The target here is a molybdenum cofactor carrier protein from Synechococcales, possibly one domain of it, with this sequence: MSTGIPLLVGAGPLPELRMREACTALADCWGLDLSHICEGESPLKLLSDSAAQQGLVRLSGDAARQRPEGGSWLDALADWRHPLLLLVAGEPDGSVAGSAAAYTALCHQLGAPLIGLVQIGAQWNRLQRRRDGLPWIGWIPAAGTPERELALNHLVQHLSQRTVTAAATGAATPRP

The binder is a 63-residue three-helix miniprotein, and this is the starting design: MKKKKKMTKEDYEELRELYRKMKEAKKAGNFEEYDRLFDEFWDKYQSFKGAGAREELKKILKE

Backbone model:
């Protein structure tokens, strides 16, 4: 069975502008609305509201930070079995920061339902990504590059195969 | 270490044909073939130098 629409989460805090731009591009390509939740807000704002789960939601801040009321956002995603996608900033030399591996391992340990990792920006080095040993599923190139639509279409194809939208589940159908 | 090459007209036509096959595979729901063709397309595209290859990519994607 496919999962629900994933929460978009940085592998560590990402610069707001880069994250917002990348998530907007993904939402546009996928044909979904995009909304935003800050790490300081209660996870129940998303997790207990089925209407909020009908589009893409991006989480700003650090999903691994312990909240004053207890647990991190990742803990909450694990408890509710809510899927997530890890966004990772690519580096100009084709590498990615170690936080990609660290957050992947953390999701696994906590039981947070990780769909996969997506690189943001930089160059997509397919062989290097295979060597990383991580569940990469795609790449969001920087705005204005000719590769952008091609890479986004490929990524959306992978995501569409793994997720169920509100229309597919009947969740958008009014109750009698 | 691989040196990047200039794209020939033959290379352009090969990329164009790969892209066409990718669209056909996606339309047919053959996502395994789509992924293989995407990797082949990407590897070939990345073997070429800079701005010339990007311009040819733009042309291919408009189809």
């Amino acid at each position: 069975m496919s999962t629900g629409i994933p929460l978009l989460v940085g592998a560590g805090p990402l610069p707001e502008l880069r994250m917002r731009e990348a998530c907007t591009a993904l939402a546009d390509c996928w044909g979904l609305d995009l909304s935003h939740i800050c790490e300081g807000e209660s996870p129940l704002k998303l997790l207990s509201d089925s209407a909020a789960q009908q589009g893409l939601v991006r989480l700003s801040g650090d999903a691994a930070r312990q909240r004053p009321e207890g647990g991190s956002w990742l803990d909450a995603l694990a408890d509710w079995r809510h899927p997530l996608l890890l966004l990772v900033a690519g580096e100009p030399d084709g590498s990615v920061a170690g936080s990609a591996a660290a957050y992947t391992a953390l999701c696994h340990q906590l039981g947070a339902p990780l769909i996969g990792l997506v690189q943001i920006g930089a160059q997509w080095n397919r062989l290097q990504r295979r060597r990383d040993g991580l569940p990469w599923i795609g790449w969001i190139p920087a705005a204005g590059t000719p590769e952008r639509e091609l890479a986004l279409n490929h990524l959306v194809q992978h995501l569409s195969q793994r997720t169920v939208t509100a229309a597919a589940t009947g969740a958008a159908t009014p109750r009698p | 270490m691989k040196k990047k090459k200039k794209m020939t007209k033959e290379d352009y036509e090969e990329l164009r044909e790969l892209y066409r096959k990718m669209k056909e595979a996606k339309k047919a729901g053959n996502f395994e073939e789509y992924d293989r063709l995407f990797d082949e397309f990407w590897d070939k595209y990345q073997s070429f130098k800079g701005a010339g290859a990007r311009e040819e990519l733009k042309k291919i994607l408009k189809e």

None of the structures or binding changes below comes from an experiment; all of it is computed.

Helix 2 of the binder does most of the work in the starting pose. Phe31, Tyr34, Asp35 and Phe38 run along a target helix, meeting Leu150, His154, Gln157, His158 and Gln161. Further down, Phe41 also covers target Leu150, while Asp39 and Asp43 form salt bridges with target Arg126. Trp42, Tyr45 and Gln46 reach target Trp124, Trp139 and Glu147. Helix 3 adds Arg54, Leu57 and Lys58 around target Pro146. Each step below is compared with the working design at that point, so try calling each one from its heading before reading on.

### Step 1: Phe41→Asp with Tyr45→Asp

Phe41→Asp plus Tyr45→Asp, binding outlook: likely negative, and by a large margin. The working design stays as it is. Both positions are on helix 2. Phe41 covers target Leu150, and Tyr45 packs against target Glu147 and hydrogen-bonds to it. With two aspartates there, the model no longer settles on a reliable pose, so there are no new contacts to read. My inference is that a charged side chain suits greasy Leu150 badly, and that a second acid next to Glu147 invites repulsion. The swaps came together, so the damage can't be divided between them.

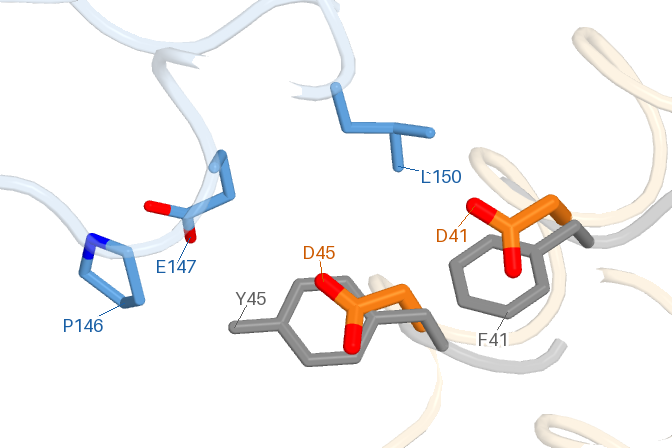
Phe41→Asp and Tyr45→Asp, with the variant laid onto the earlier design's pose, near target Pro146, Glu147 and Leu150; old side chains are gray, new ones orange and target residues blue. Each close-up shows one of several predicted models, with close polar atoms joined by dashes; the text counts only contacts that most of the models share.

### Step 2: Phe38→Thr

Mutant Phe38→Thr; the target binding is predicted to be greatly diminished. The swap is dropped. Phe38 sits mid-helix 2, with its ring against target Leu150 and His154. No dependable pose comes back with threonine in its place. Threonine is smaller and more polar, so it probably can't cover that patch the way an aromatic ring does.

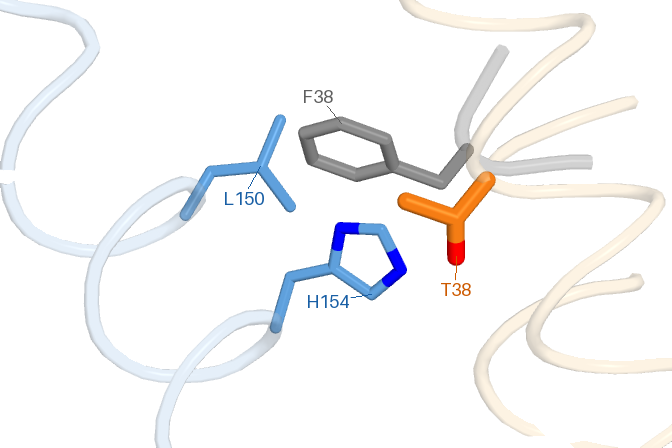
Phe38→Thr, shown with target Leu150 and His154.

### Step 3: Arg54→Tyr

The way I see it, Arg54→Tyr is a loss for binding, going by the prediction, though a less drastic one than the first two. The working design is unchanged. Arg54 is on helix 3 and packs against target Pro146. The tyrosine version gives no pose worth trusting, so whether it keeps that contact is unknown. Aromatic rings often sit happily on prolines, so the contacts don't really explain this result.

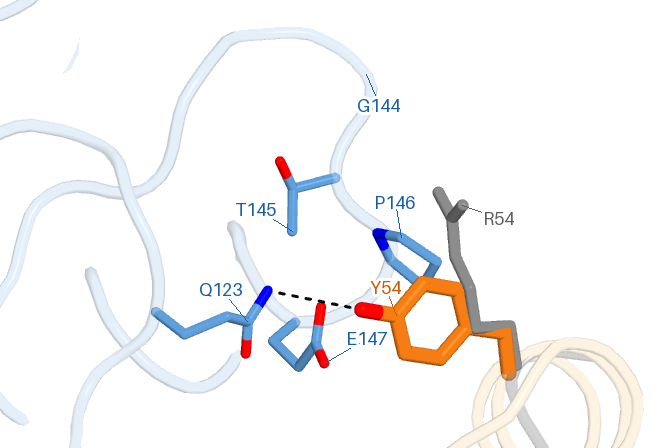
Arg54→Tyr, shown with target Gln123, Gly144, Thr145, Pro146 and Glu147.

### Step 4: Phe41→Tyr

If Phe41→Tyr is tested, it should come out well behind the working design, which therefore keeps its phenylalanine. This is about the smallest change you can make to Phe41: the ring stays and a hydroxyl is added. Phe41 packs on target Leu150, and with tyrosine the model again finds no pose it can stand behind. The likely reason is polarity, since a hydroxyl near a purely nonpolar partner has little to gain and may be costly to bury.

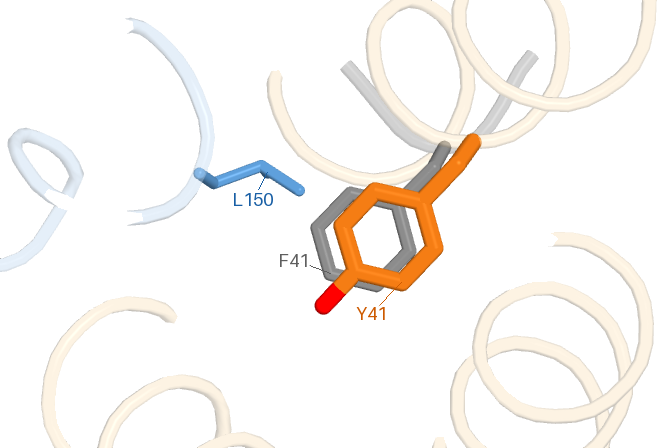
Phe41→Tyr, shown with target Leu150.

### Step 5: Gly50→Glu

Relative to the working design, Gly50→Glu is predicted to bind better, so it is carried forward. Residue 50 is at the start of helix 3, and as glycine it has no steady contact with the target. The new glutamate only grazes target Gln123. The clearer change is next door, where binder Arg54 now packs on target Glu147 as well as Pro146. That may be part of the benefit, but such modest contact changes leave much of the gain unexplained.

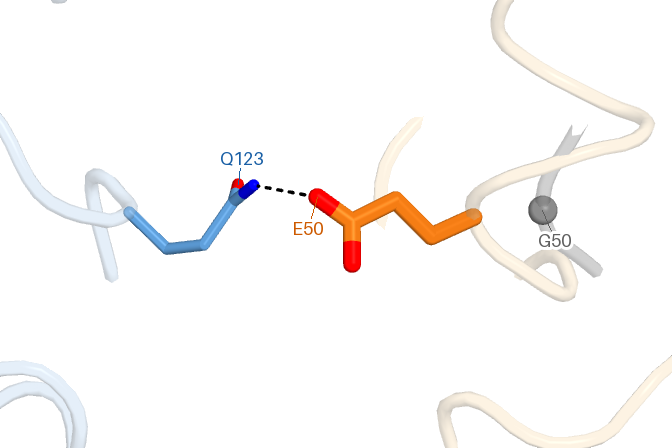
Gly50→Glu, shown with target Gln123.

### Step 6: Gln46→Asn with Glu50→Tyr

Against the target, the Gln46→Asn plus Glu50→Tyr form is predicted to perform far worse than the working design, so neither swap is kept. On helix 2, Asn46 still makes the hydrogen bond that Gln46 made to the backbone of target Trp124. On helix 3, Tyr50 has no steady contact, where Glu50 had a faint one with target Gln123. Around them, Tyr45 loses its hydrogen bond to target Glu147 and Arg54 stops packing there, while Met22 picks up target Leu150. The looser hold on Glu147 may matter, but the contacts don't settle the cause, and the pair doesn't say which swap is responsible.

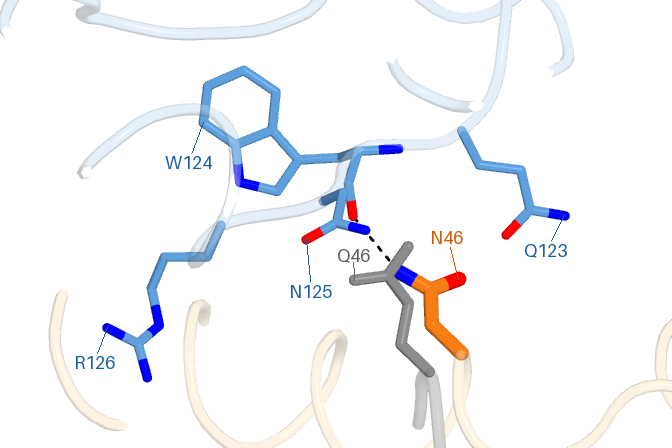
Gln46→Asn, shown with target Gln123, Trp124, Asn125 and Arg126.

### Step 7: Met1→Leu with Phe31→Tyr

Met1→Leu plus Phe31→Tyr, binding outlook: likely neutral. The working design stays put. Met1, in the loose N-terminal loop, merely brushes target Asn125, and leucine loses even that. Phe31, at the start of helix 2, packs on target Gln157 and Gln161, and Tyr31 does the same. The ring is retained, and a hydroxyl is probably easy to tolerate beside two polar glutamines.

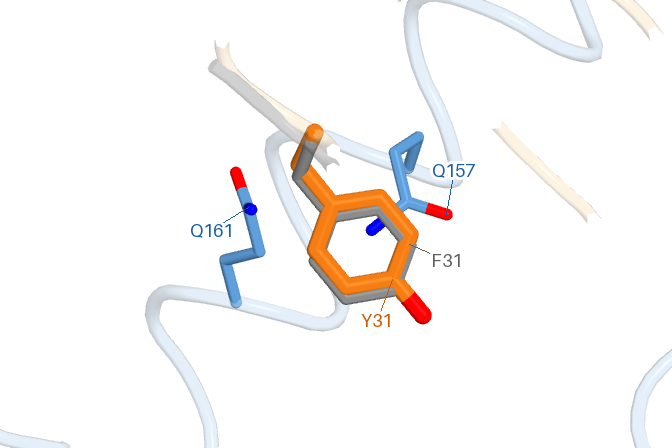
Phe31→Tyr, shown with target Gln157 and Gln161.

### Step 8: Lys26→Leu with Trp42→Met

Mutant Lys26→Leu plus Trp42→Met; the target binding is predicted to be enhanced, and both swaps join the working design. On helix 1, Lys26 only skims target Asn153 and Gln157, whereas Leu26 packs properly on Gln157. On helix 2, Met42 keeps Trp42's packing on target Trp139 and Glu147 but gives up Trp124, including the hydrogen bond to its backbone. Met22 gains target Leu150, while Tyr45 loses its hydrogen bond to Glu147 and Arg54 loses its packing and salt bridge there. So the design improves in the model despite losing polar contacts. Better nonpolar packing from Leu26 may contribute, but the two swaps aren't separated.

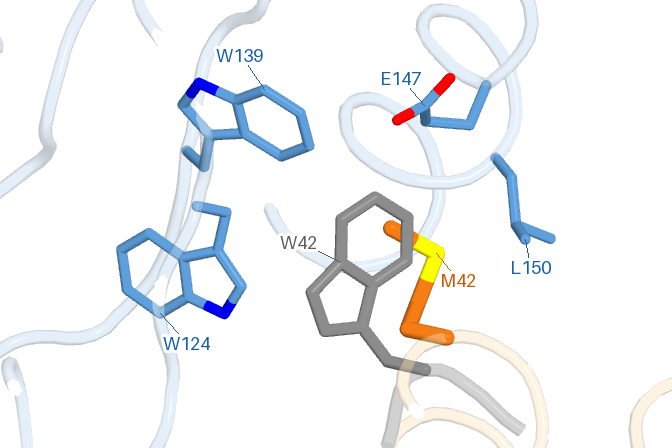
Trp42→Met, shown with target Trp124, Trp139, Glu147 and Leu150.

### Step 9: Tyr45→Leu with Leu61→Ile

The way I see it, Tyr45→Leu plus Leu61→Ile is a loss for binding, again as a prediction, and the working design keeps both original residues. Tyr45, on helix 2, packs firmly on target Glu147; Leu45 hardly reaches it. Leu61, late in helix 3, lightly touches target Pro146 and Leu150, and Ile61 trades the proline for an equally light touch on Glu149. Arg54 regains its packing and salt bridge with Glu147, yet that doesn't rescue the design. The smaller leucine's weak hold on Glu147 is the likeliest culprit, though Leu61→Ile could share the blame.

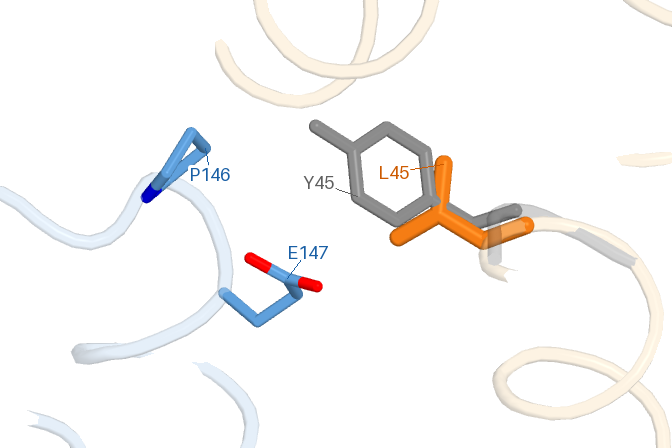
Tyr45→Leu, shown with target Pro146 and Glu147.

### Step 10: Tyr34→Phe with Met42→Phe

If Tyr34→Phe plus Met42→Phe is tested, it should come out far behind the working design, so both are discarded. Both residues are on helix 2, and on paper the contacts look richer. Phe34 keeps target His154 and Gln157 and adds Leu150 and Asn153. Phe42 keeps Trp139 and Glu147 and adds Leu150. On helix 3, Lys58 and Leu61 move onto target Pro146, with Leu61 also reaching Glu147, while Leu57 lets go of the proline. Asp35 no longer packs on target His158. These contacts don't account for so large a drop, which is a useful warning: more packing doesn't guarantee a better design.

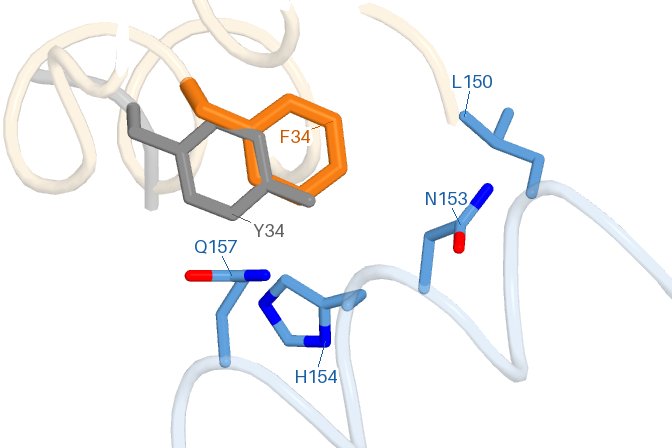
Tyr34→Phe, shown with target Leu150, Asn153, His154 and Gln157.

### Step 11: Met42→Phe with Gln46→Asn

Relative to the working design, Met42→Phe plus Gln46→Asn is predicted to bind worse, and nothing is carried over. Phe42 again holds target Trp139 and Glu147 and adds Leu150. Gln46 has only glancing contact with target Trp124, Trp139 and Glu147, while Asn46 packs on Gln123 and hydrogen-bonds to the backbone of Trp124. Lys58 gains target Pro146 and Asp35 loses its packing on His158. Once more the visible contacts don't explain the decline, and the pairing leaves open which swap does the harm.

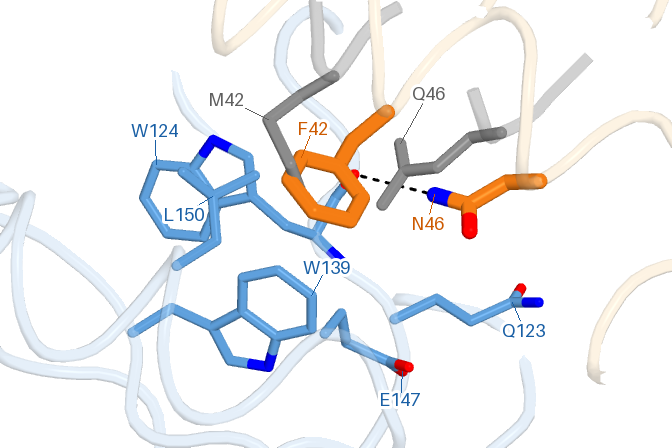
Met42→Phe and Gln46→Asn, shown with target Gln123, Trp124, Trp139, Glu147 and Leu150.

### Step 12: Phe31→Leu with Phe38→Tyr

Against the target, the Phe31→Leu plus Phe38→Tyr form is predicted to perform on a par with the working design, which stays as it was. Leu31 still packs on target Gln161, as Phe31 does at this stage. Tyr38 keeps all of Phe38's partners: target Leu150, Ala151 and His154. Compare that with threonine in step 2. Keeping the aromatic ring at 38 seems to be what preserves the contact, and an added hydroxyl appears tolerable there.

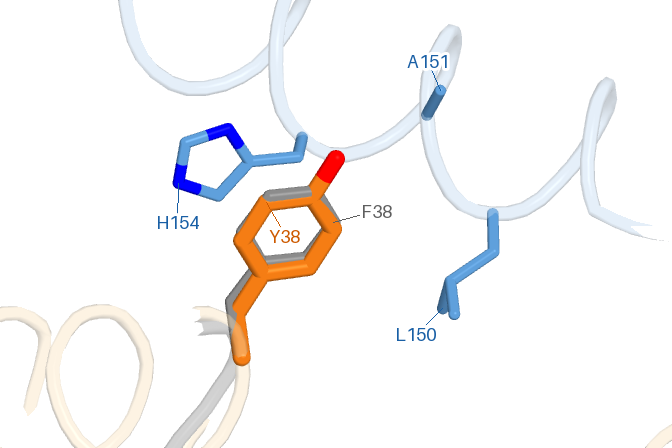
Phe38→Tyr, shown with target Leu150, Ala151 and His154.

### Step 13: Leu26→Tyr

Leu26→Tyr, binding outlook: likely negative. Leucine stays in the working design. Tyr26, on helix 1, still packs on target Gln157, and Lys58 over on helix 3 even gains target Pro146. So no contact is lost to explain the decline. Tyrosine is bulkier and more polar than leucine, and it may simply fit this spot less comfortably, but that is a guess.

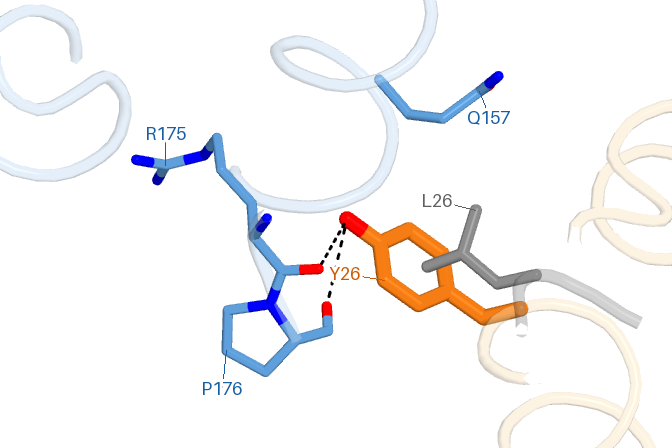
Leu26→Tyr, shown with target Gln157, Arg175 and Pro176.

### Step 14: Tyr45→Ile

Mutant Tyr45→Ile; the target binding is predicted to be preserved, so the working design keeps Tyr45. Ile45 still packs on target Glu147, which Leu45 in step 9 barely managed. Elsewhere the contacts reshuffle. Met42 gains target Leu150 and Ala151, and Leu61 gains Glu147, while Tyr19 loses Leu150, Leu26 loses Gln157 and Phe31 loses Gln161. The gains and losses plausibly cancel out.

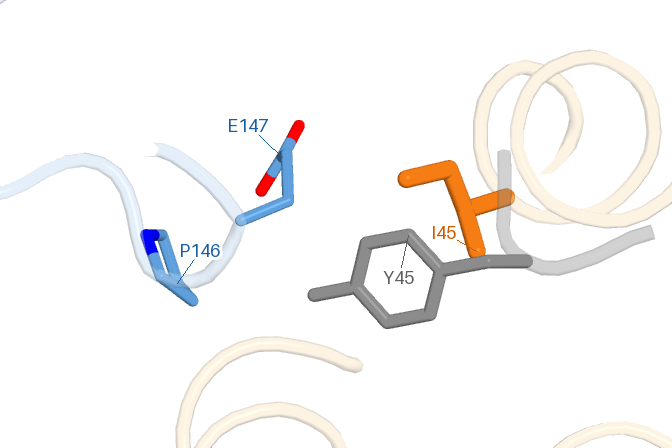
Tyr45→Ile, shown with target Pro146 and Glu147.

### Step 15: Phe31→Asp

The way I see it, Phe31→Asp is a loss for binding, and the predicted loss is large. Phe31 stays. The aspartate does find polar partners, hydrogen-bonding to target Gln157 and Gln161 and still packing on Gln161. But Leu26 loses its packing on Gln157. New hydrogen bonds evidently don't make up the difference in the model, probably because a small charged side chain can't replace the nonpolar surface of phenylalanine.

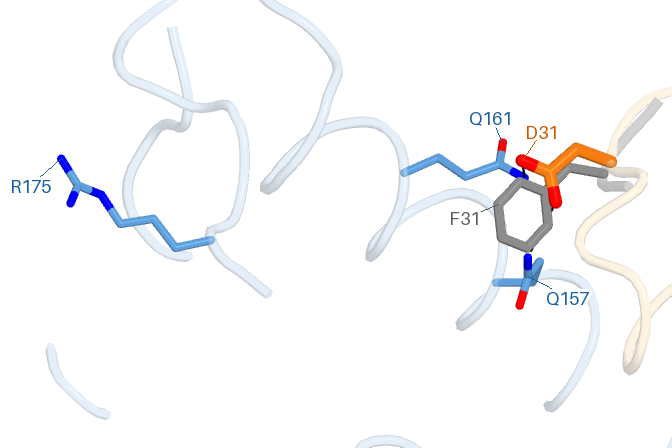
Phe31→Asp, shown with target Gln157, Gln161 and Arg175.

### Step 16: Asp35→Thr with Asp39→Asn

If Asp35→Thr plus Asp39→Asn is tested, it should come out ahead of the working design, and both swaps are carried forward. Both sit on helix 2. Asp35 hydrogen-bonds to target His154 and His158 and packs on His158; Thr35 concentrates on His154, with a hydrogen bond and packing. Asn39 packs on target Arg126, just as Asp39 did. Phe31 gains His154 and His158, and Met42 gains Leu150. Perhaps neutral side chains cost less to bury than charged ones, while still offering polar groups. The credit belongs to the pair, not to either swap alone.

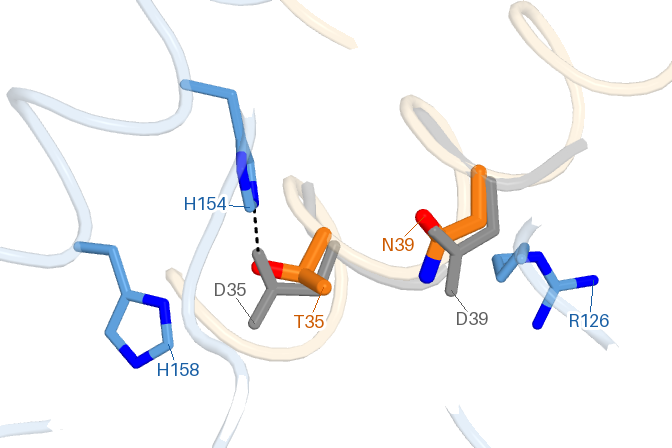
Asp35→Thr and Asp39→Asn, shown with target Arg126, His154 and His158.

### Step 17: Arg54→Glu with Lys58→Arg

Relative to the working design, Arg54→Glu plus Lys58→Arg is predicted to bind about the same, so it isn't adopted. These helix 3 residues trade roles: Glu54 lets go of target Pro146 and Arg58 takes it up. On helix 2, Asp43 gains packing on target Arg126, Tyr45 regains a hydrogen bond to Glu147, and Gln46 packs on Trp139. Against that, Phe31 loses His154, Met42 loses Trp139 and Leu57 loses Pro146. Arg58 standing in for Arg54 at the proline may be why the result is level.

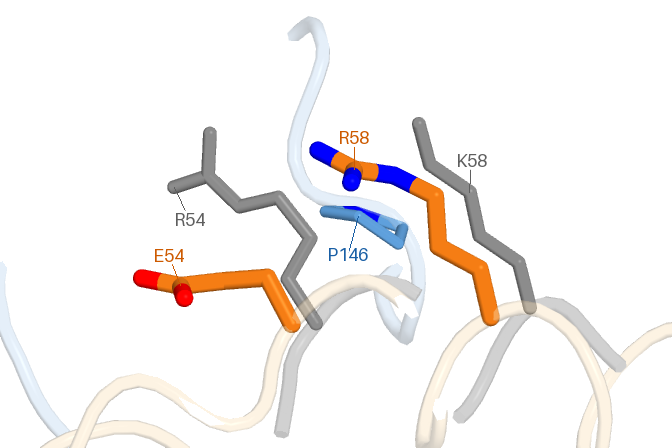
Arg54→Glu and Lys58→Arg, with the old binder laid onto the new pose, shown with target Pro146.

### Step 18: Tyr34→Ser with Phe38→His

Against the target, the Tyr34→Ser plus Phe38→His form is predicted to perform far worse than the working design, which keeps both aromatics. Tyr34 packs on target His154 and Gln157; Ser34 has only a weak touch on Gln157. His38 keeps Leu150 and His154 but drops Ala151. Phe31 also loses His154 and His158, and Met42 loses Trp139, while Gln46 gains a hydrogen bond to the backbone of Trp124. Serine is far smaller than tyrosine, so lost coverage is a reasonable inference, though the two swaps can't be told apart.

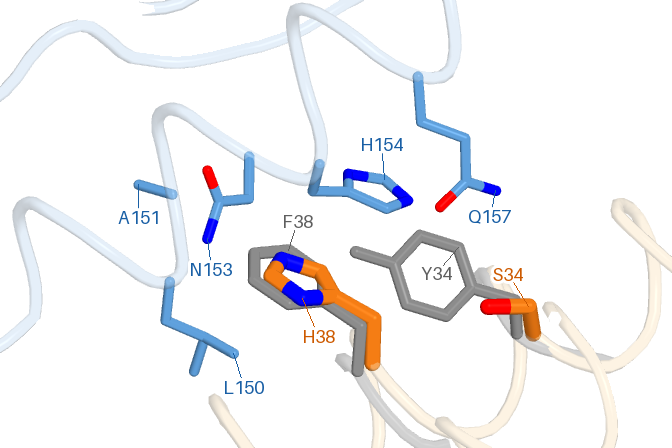
Tyr34→Ser and Phe38→His, shown with target Leu150, Ala151, Asn153, His154 and Gln157.

### Where it ends up

The best design overall is the one from step 16, carrying Gly50→Glu, Lys26→Leu, Trp42→Met, Asp35→Thr and Asp39→Asn: MKKKKKMTKEDYEELRELYRKMKEALKAGNFEEYTRLFNEFMDKYQSFKEAGAREELKKILKE

It is predicted to bind far better than the start, with a confident modelled interface.

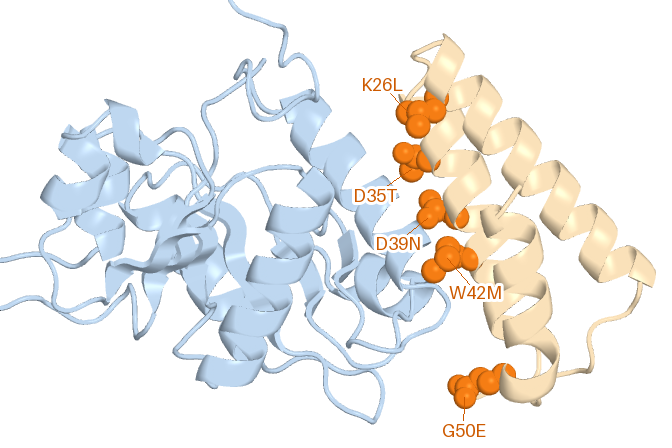
The whole final complex, with the target in pale blue, the binder in pale orange and the side chains that differ from the start as orange spheres.

### What this target wants from a binder

The predictions favor a largely nonpolar helix 2 lying along the target helix that runs from Leu150 to Gln161. Position 41 is the strictest: keep phenylalanine against Leu150, since even tyrosine fails there. Position 38 wants an aromatic ring; tyrosine is tolerated, threonine is not, and histidine appears only in a failing pair. Position 31 needs nonpolar surface, with phenylalanine, tyrosine and leucine all workable and aspartate clearly poor. Keep tyrosine at 34, where both alternatives failed, though each came with a second swap.

Around the edges, position 45 should pack on target Glu147, which tyrosine and isoleucine both do; an acid there is best avoided, though it was only tried alongside a second one. Leucine looks better than tyrosine at 26. Methionine suits 42, while phenylalanine there sits in two losing pairs. Asparagine at 46 has the same doubtful record, even though it keeps a hydrogen bond to Trp124. Neutral polar residues at 35 and 39, facing His154 and Arg126, are favored over aspartates as a pair.

On helix 3, glutamate is favored over glycine at 50. Something should cover target Pro146, and arginine at 54 is the safe choice: tyrosine there did worse, and glutamate held level only alongside arginine at 58. Above all, don't judge a swap by its added contacts alone, because several losing designs gained them.